Scientist: The target is a phage protein from the bacterium Xenorhabdus, and the sequence here may be only one domain of it. The binder is a minibinder of 83 residues, built from helices.
Target sequence: MNKYIVTYNGFSNTNTCLVSTQVAIDIDMNNNLAAQFLTILEDNALVHAQELDGNVTRVSVVGIYKL
Starting binder sequence: SEELINFMYNAYSELREAILKDELKDADKYVEEVKGLTDNEILIDVVRRFAEAYKEAIKTGRKQRGLQDLNSYLTVFLFLVQN

The predicted pose of the binder on its target:
């Protein structure tokens, strides 16, 4: 199980930046396929962003830090 | 590897400029190029998504969204190469 801090921006459907923050994510790299890594990061960031502002529809990862 | 890092910065620089100038590029060439540099399927998939983000930006005219997506895939690629 690998731990990451992911910095991201969250955007509305009109591309307005509504959230700019970070989230801690745990990923088991040994049990995930290549496509799952990027999907896991983006899905976790989106869920986190929508808890902060329900108008967020898209996220963009802008930094990753491995703990 | 330094070769993978240089590849991705060059691809980013070229496609970013192409979005800004509304220029047509064969972005799929970068997917073939990275396959020649590595067998890492995660890295190849990141470049595939990167190429598709460029194409979507040209198709839709959503330049800012395209630039945001290119930067994000550059960030993920560089992280994966270094870790």
């Amino acid at each position: 199980m690998n731990k990451y801090i992911v910095t991201y921006n969250g955007f509305s459907n009109t591309n307005t930046c509504l959230v700019s923050t970070q989230v801690a994510i745990d990923i088991d790299m040994n049990n995930n396929l290549a496509a799952q890594f990027l999907t896991i990061l983006e899905d976790n960031a989106l869920v986190h962003a929508q808890e902060l502002d329900g108008n967020v529809t898209r996220v963009s990862v802008v930094g990753i830090y491995k703990l | 590897s330094e070769e993978l890092i240089n590849f991705m910065y060059n691809a980013y620089s070229e496609l970013r400029e192409a979005i800004l100038k509304d220029e047509l590029k064969d972005a799929d060439k970068y997917v073939e190029e990275v396959k020649g540099l590595t067998d890492n399927e995660i890295l190849i998939d990141v470049v595939r998504r990167f190429a598709e983000a460029y194409k979507e930006a040209i198709k839709t005219g959503r330049k800012q969204r395209g630039l945001q997506d290119l930067n994000s895939y550059l960030t993920v690629f560089l992280f994966l190469v270094q870790n």
Where on the target does the binder sit?

Colleague: It sits across one helix and the neighboring strands. The helix offers a mostly nonpolar face, with the target's Ala34, Ala35, Phe37 and Leu38, then Thr39 and Glu42. The strands add Tyr4, Phe11, Val61, Val62 and Ile64, plus the polar or charged Arg58, Ser60 and Lys66. The binder meets this surface with its third and fourth helices. Everything here, the structures as well as the effects of each replacement, comes from computation; no experiment has checked any of it.

Scientist: The starting design is the first reference. Take isoleucine in place of Phe79, on the binder's fourth helix. Phe79 packs against the target's Tyr4, Phe37, Ile64 and Lys66. What happens?

Colleague: The replacement is predicted to be very harmful, so Phe79 stays. The model no longer places the binder with confidence, which leaves no new contacts to read. Isoleucine is nonpolar too, but it is smaller and lacks the aromatic ring, so it probably fills this pocket less well.

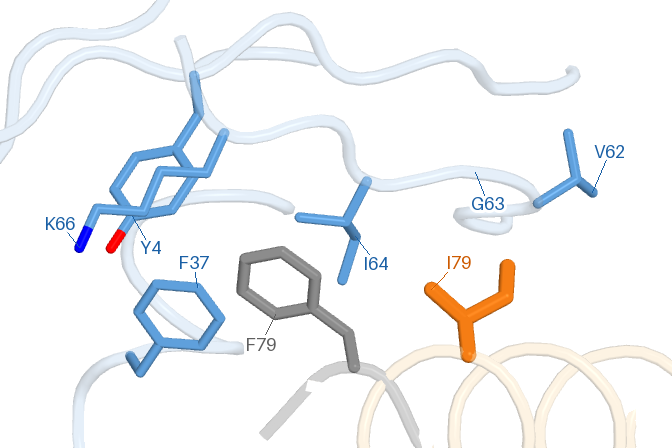
Isoleucine in place of the binder's Phe79, with the target's Tyr4, Phe37, Ile64 and Lys66 among the residues drawn; the old side chain is gray, the new one orange and the target blue. Throughout, dashed lines are the polar contacts of just the one model drawn; the text follows the consensus of the predictions, so the two can differ.

Scientist: Next, methionine in place of Gln68, on the same helix. Gln68 packs on the target's Phe11, its side chain hydrogen-bonds to Arg58, and its backbone hydrogen-bonds to Ser60.

Colleague: Binding is predicted to weaken greatly, and the reference is unchanged. Again the complex has no reliable predicted arrangement. Methionine could still pack on Phe11, but it has no amide to bond with Arg58, and that loss is a likely reason.

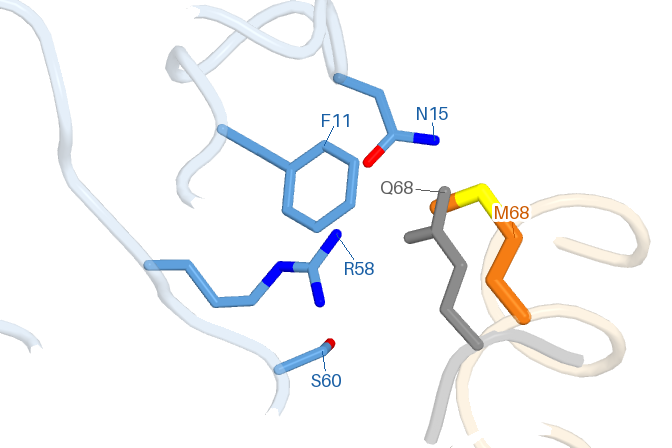
Methionine in place of the binder's Gln68, with the target's Phe11, Asn15, Arg58 and Ser60 drawn.

Scientist: What about alanine in place of Val76? That valine packs on the target's Leu38 and Val61.

Colleague: This variant also fares far worse than the reference in the predictions, and valine is kept. The computed pose is too uncertain to show what alanine touches. Alanine is smaller, so it probably leaves the nonpolar contact with Leu38 and Val61 underfilled.

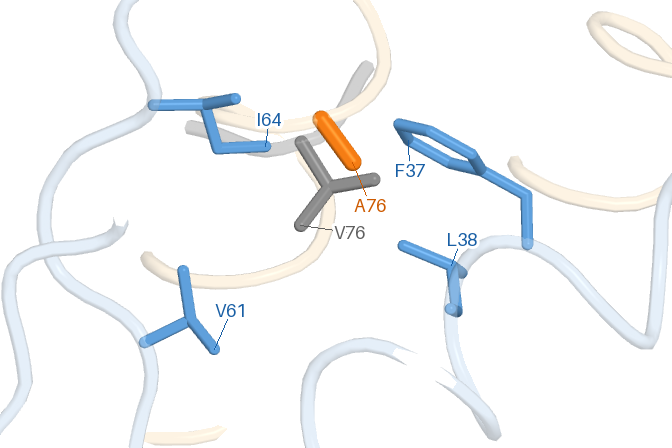
Alanine in place of the binder's Val76, with the target's Phe37, Leu38, Val61 and Ile64 drawn.

Scientist: Now alanine in place of Asp69, which forms a salt bridge with the target's Arg58.

Colleague: It is predicted to be harmful, though less severely than the changes so far. Asp69 remains in the reference. The variant's interface isn't predicted confidently, but alanine has no charge, so the salt bridge cannot form. That is the simplest explanation.

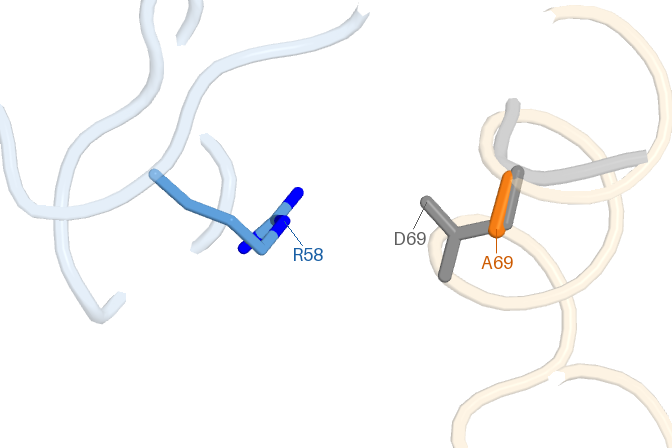
Alanine in place of the binder's Asp69, with the target's Arg58 drawn.

Scientist: At Gln64, near the start of the fourth helix, the variant has serine. Gln64 only just reaches the target's Asn15.

Colleague: The replacement is predicted to be helpful, by a plain margin, so serine at 64 is carried forward in a new reference. Ser64 has the same marginal contact with Asn15 as glutamine had. The contacts therefore don't explain the gain.

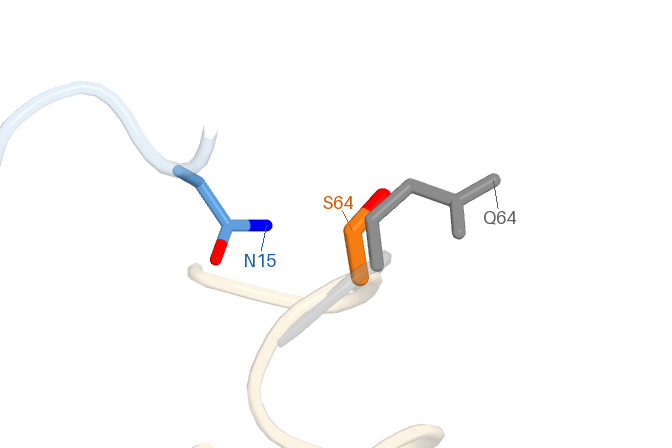
Serine in place of the binder's Gln64, with the target's Asn15 drawn.

Scientist: With Ser64 in place, consider aspartate in place of Arg49, on the third helix. In the starting design, the arginine side chain hydrogen-bonds to the backbone of the target's Ala35 and to Thr39, and it packs on Leu38.

Colleague: Predicted binding drops sharply, and arginine stays. No trustworthy pose emerges for the aspartate variant. Aspartate is shorter and carries the opposite charge, so it probably cannot replace the long arginine's contacts, and the target's Glu42 nearby would be an unfavorable neighbor.

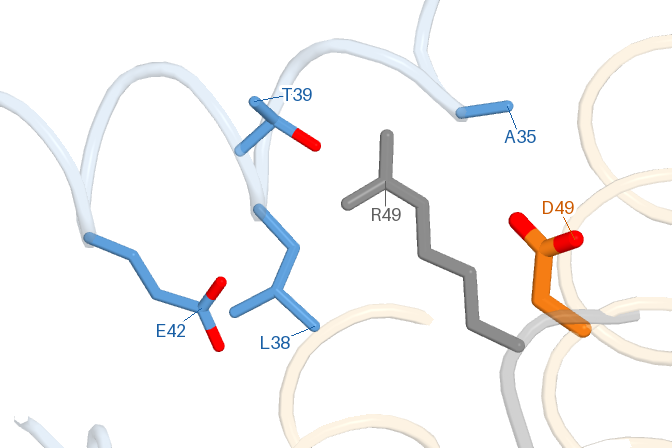
Aspartate in place of the binder's Arg49, with the target's Ala35, Leu38, Thr39 and Glu42 drawn.

Scientist: The same exchange can be made at Arg65: aspartate again. Arg65 packs on the target's Arg58, even though the two charges are alike. Wouldn't an acid suit that spot?

Colleague: On charge alone it might, yet the replacement is predicted to be strongly harmful. The reference keeps Arg65. The model gives no dependable view of the new contacts. One possible reason is length: aspartate is much shorter than arginine and may lose the packing.

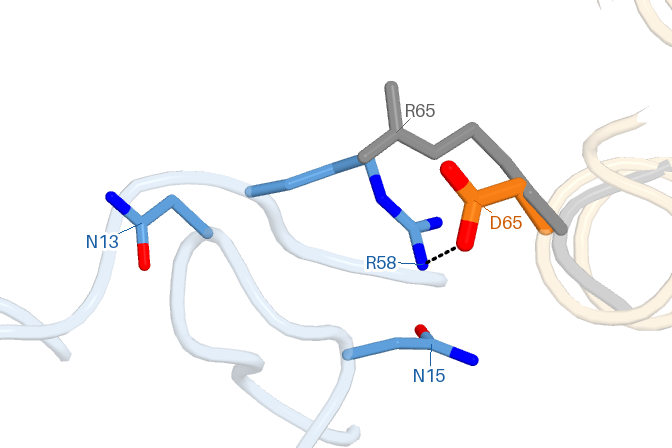
Aspartate in place of the binder's Arg65, with the target's Asn13, Asn15 and Arg58 drawn.

Scientist: Back to Phe79, this time with proline. In the current reference, Phe79 packs on the target's Tyr4, Ile64 and Lys66.

Colleague: The proline variant is predicted to bind far more weakly, so phenylalanine is retained. Its placement on the target is not predicted with confidence. Proline loses the large aromatic side chain, as isoleucine did, and it also tends to disrupt a helix.

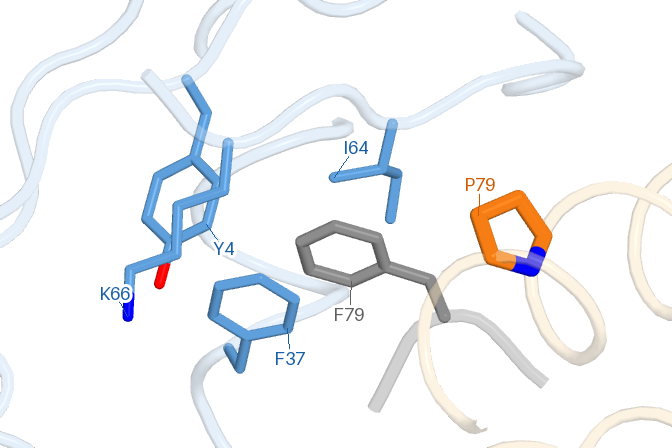
Proline in place of the binder's Phe79, with the target's Tyr4, Phe37, Ile64 and Lys66 drawn.

Scientist: And tryptophan in place of Gln68? The glutamine's contacts are with Phe11, Arg58 and Ser60 of the target, as before.

Colleague: A large loss is predicted here too, and Gln68 stays. As with methionine, the model doesn't settle on a clear interface. Both replacements exchange the amide for a mostly nonpolar side chain, which probably costs the bond to Arg58. Tryptophan's bulk may add to the problem.

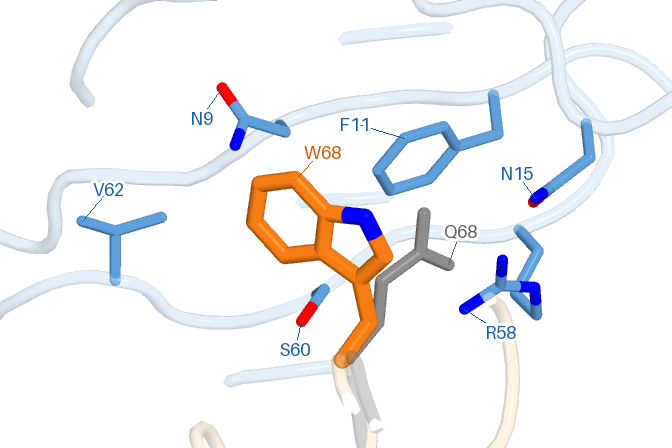
Tryptophan in place of the binder's Gln68, with the target's Phe11, Asn15, Arg58 and Ser60 among the residues drawn.

Scientist: On the third helix, Ile42 packs on the target's Ala34 and Phe37. The variant has phenylalanine there.

Colleague: It is predicted to be harmful, plainly but not drastically, and isoleucine is kept. This time the interface can be read. Phe42 keeps both contacts and adds the target's Met29, while the binder's Thr75 gains a contact with Gly63. More contact does not mean a better prediction here; the larger ring may simply fit less comfortably.

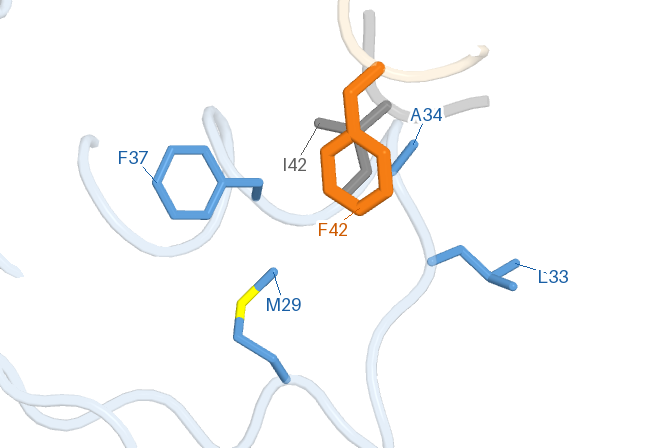
Phenylalanine in place of the binder's Ile42, with the target's Met29, Leu33, Ala34 and Phe37 drawn.

Scientist: Then the smaller choice at the same place: valine in place of Ile42, judged against the same contacts with Ala34 and Phe37.

Colleague: Valine is predicted to weaken binding severely, more than phenylalanine does, so the reference still has Ile42. Val42 touches Ala34 but no longer Phe37, and the binder's Thr75 loses its packing on the target's Val62. The shorter side chain probably reaches too little of the nonpolar surface.

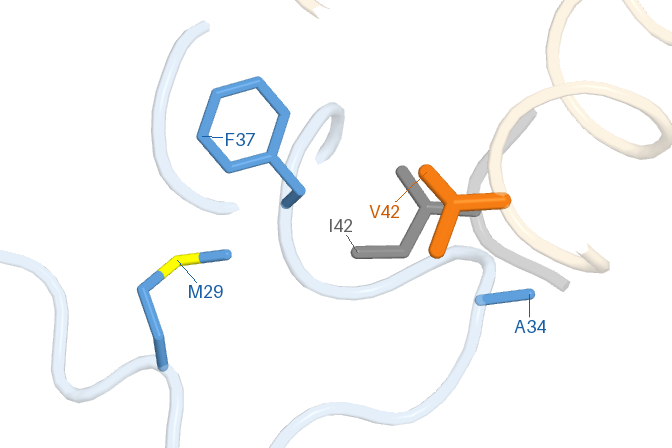
Valine in place of the binder's Ile42, with the target's Met29, Ala34 and Phe37 drawn.

Scientist: Leucine in place of Val34 lies on the second helix, where the valine has no lasting contact with the target. Does it matter?

Colleague: It does, according to the model: binding is predicted to strengthen by a large margin. The reference now carries Leu34 along with Ser64. Leu34 makes no steady target contact either, so the interface doesn't explain the gain. An effect on the binder's own packing is possible, but unconfirmed.

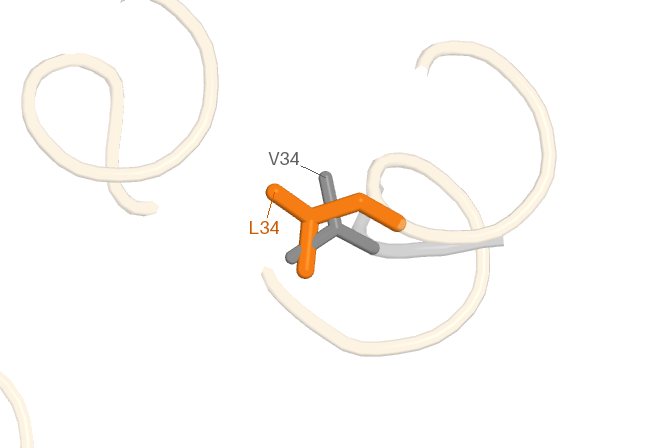
Leucine in place of the binder's Val34, with no target residue close enough to be drawn.

Scientist: With that new background, aspartate in place of Arg49 can be tried again. Arg49 now packs on the target's Leu38, hydrogen-bonds to Thr39 and forms a salt bridge with Glu42.

Colleague: The result repeats: the replacement is predicted to be very harmful, and arginine remains. The aspartate variant again lacks a confident computed interface. Here the charge argument is clearer, since aspartate would bring a negative charge toward Glu42 instead of pairing with it.

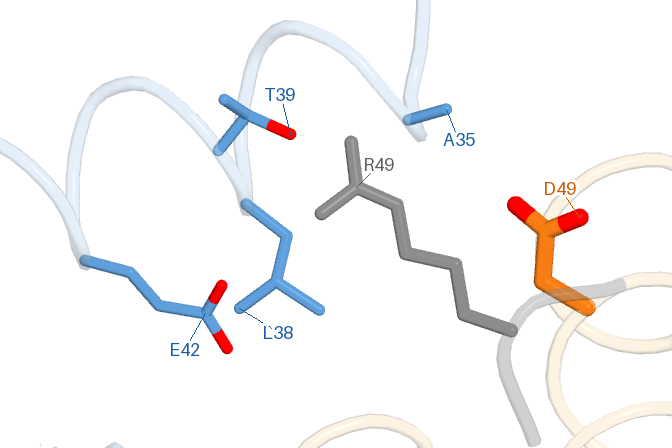
Aspartate in place of the binder's Arg49 in the newer reference, with the target's Ala35, Leu38, Thr39 and Glu42 drawn.

Scientist: What of histidine in place of Asp45, also on the third helix? The aspartate packs on the target's Ala35.

Colleague: Histidine is predicted to be helpful, a plain improvement, and it joins Ser64 and Leu34 in the reference. Its side chain hydrogen-bonds to the backbone of Ala35. Elsewhere in the binder, Val46 gains packing on Leu38, Tyr73 a hydrogen bond to Glu42, and Val76 packing on Phe37, while Arg49 loses its bond to Thr39. The new polar contact at Ala35 may contribute, but its share can't be separated from those shifts.

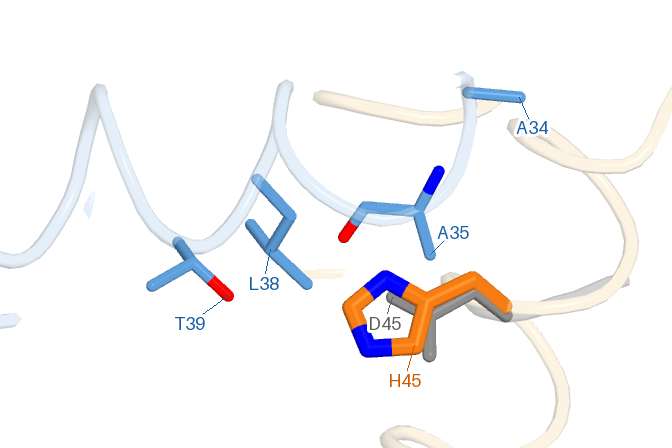
Histidine in place of the binder's Asp45, with the target's Ala34, Ala35, Leu38 and Thr39 drawn.

Scientist: Does histidine also suit position 80? Leu80, on the fourth helix, packs on the target's Phe37.

Colleague: There it is predicted to be badly harmful, and leucine is kept. His80 holds no steady contact with the target. The binder also loses Arg65's packing on Asn15, the Gln68 backbone bond to Ser60, and Tyr73's bond to Glu42. A polar ring is probably a poor substitute for leucine beside nonpolar Phe37.

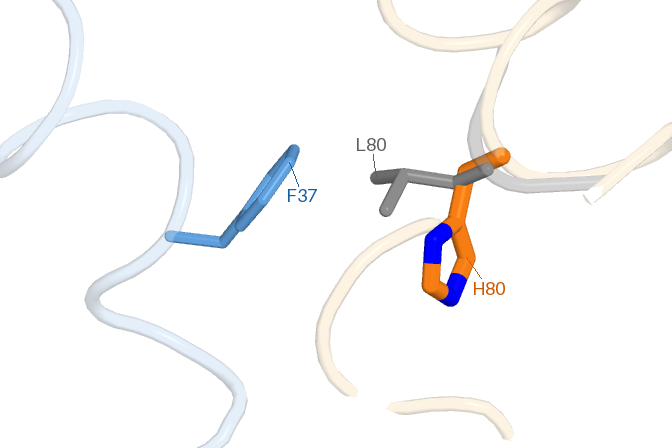
Histidine in place of the binder's Leu80, with the target's Phe37 drawn.

Scientist: Consider aspartate in place of Glu41, on the third helix. The glutamate has no steady contact with the target.

Colleague: This one is predicted to be harmless, with no real difference from the reference. It isn't carried forward, so Glu41 stays. Asp41 comes only marginally near the target's Ala34 and Ala35. Both side chains are acidic and neither is firmly engaged, which fits the flat result.

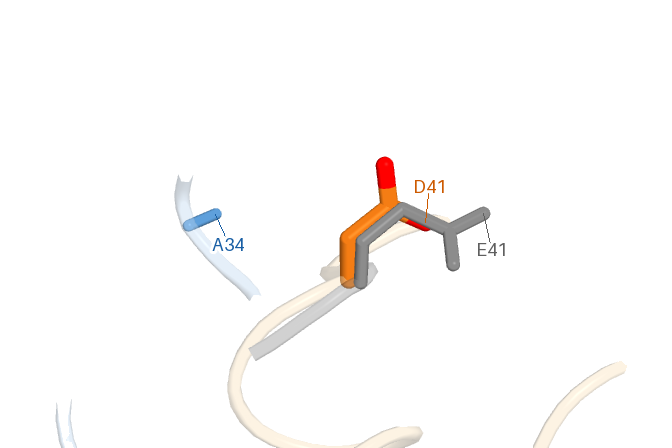
Aspartate in place of the binder's Glu41, with the target's Ala34 drawn.

Scientist: And tryptophan in place of Asp69, whose salt bridge with the target's Arg58 is still present?

Colleague: Predicted binding falls steeply, so Asp69 is retained. Trp69 packs on Arg58, Val59 and Ser60, but the salt bridge is gone. So are Arg65's packing on Asn15 and the Gln68 backbone bond to Ser60. As with alanine, losing the negative charge is the likely cost, and here the added packing doesn't make up for it.

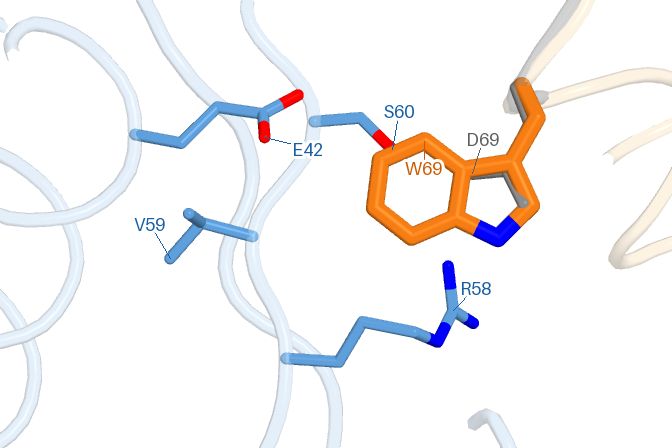
Tryptophan in place of the binder's Asp69, with the target's Glu42, Arg58, Val59 and Ser60 drawn.

Scientist: Which design stands as the overall best, then?

Colleague: The reference with Leu34, His45 and Ser64, predicted to be far better than the starting design.
Best binder sequence: SEELINFMYNAYSELREAILKDELKDADKYVEELKGLTDNEILIHVVRRFAEAYKEAIKTGRKSRGLQDLNSYLTVFLFLVQN

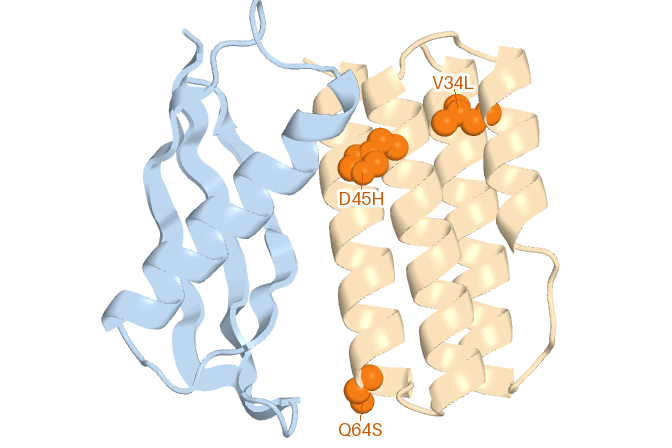
The whole complex, with the target pale blue, the binder pale orange, and the side chains that differ from the start shown as orange spheres.

Scientist: What does this target want from a binder?

Colleague: The predictions favor a nonpolar core with charged and polar anchors around it. Phe79 should stay large and aromatic against Tyr4, Phe37, Ile64 and Lys66; isoleucine and proline both fare badly. Leu80 should stay nonpolar beside Phe37, and Val76 should not shrink to alanine. At 42, isoleucine is favored over both the larger phenylalanine and the smaller valine.

Around that core, position 69 favors a negative charge facing the target's Arg58, and 68 favors glutamine, which also bonds to Arg58. Position 49 favors a long, positive side chain near Glu42. Arg65 is better kept than changed to aspartate, despite the like charge of Arg58. At 45, histidine is favored over aspartate, perhaps through its bond to the Ala35 backbone.

Scientist: And what should a designer avoid?

Colleague: Avoid trading a matched charge or an amide for nonpolar bulk: tryptophan at 69 and phenylalanine at 42 both touch more of the target, yet are predicted to be worse. Don't dismiss positions outside the main contacts, either. Leucine at 34 and serine at 64 are both predicted to help, for reasons the interface doesn't reveal, whereas aspartate at 41 changes little.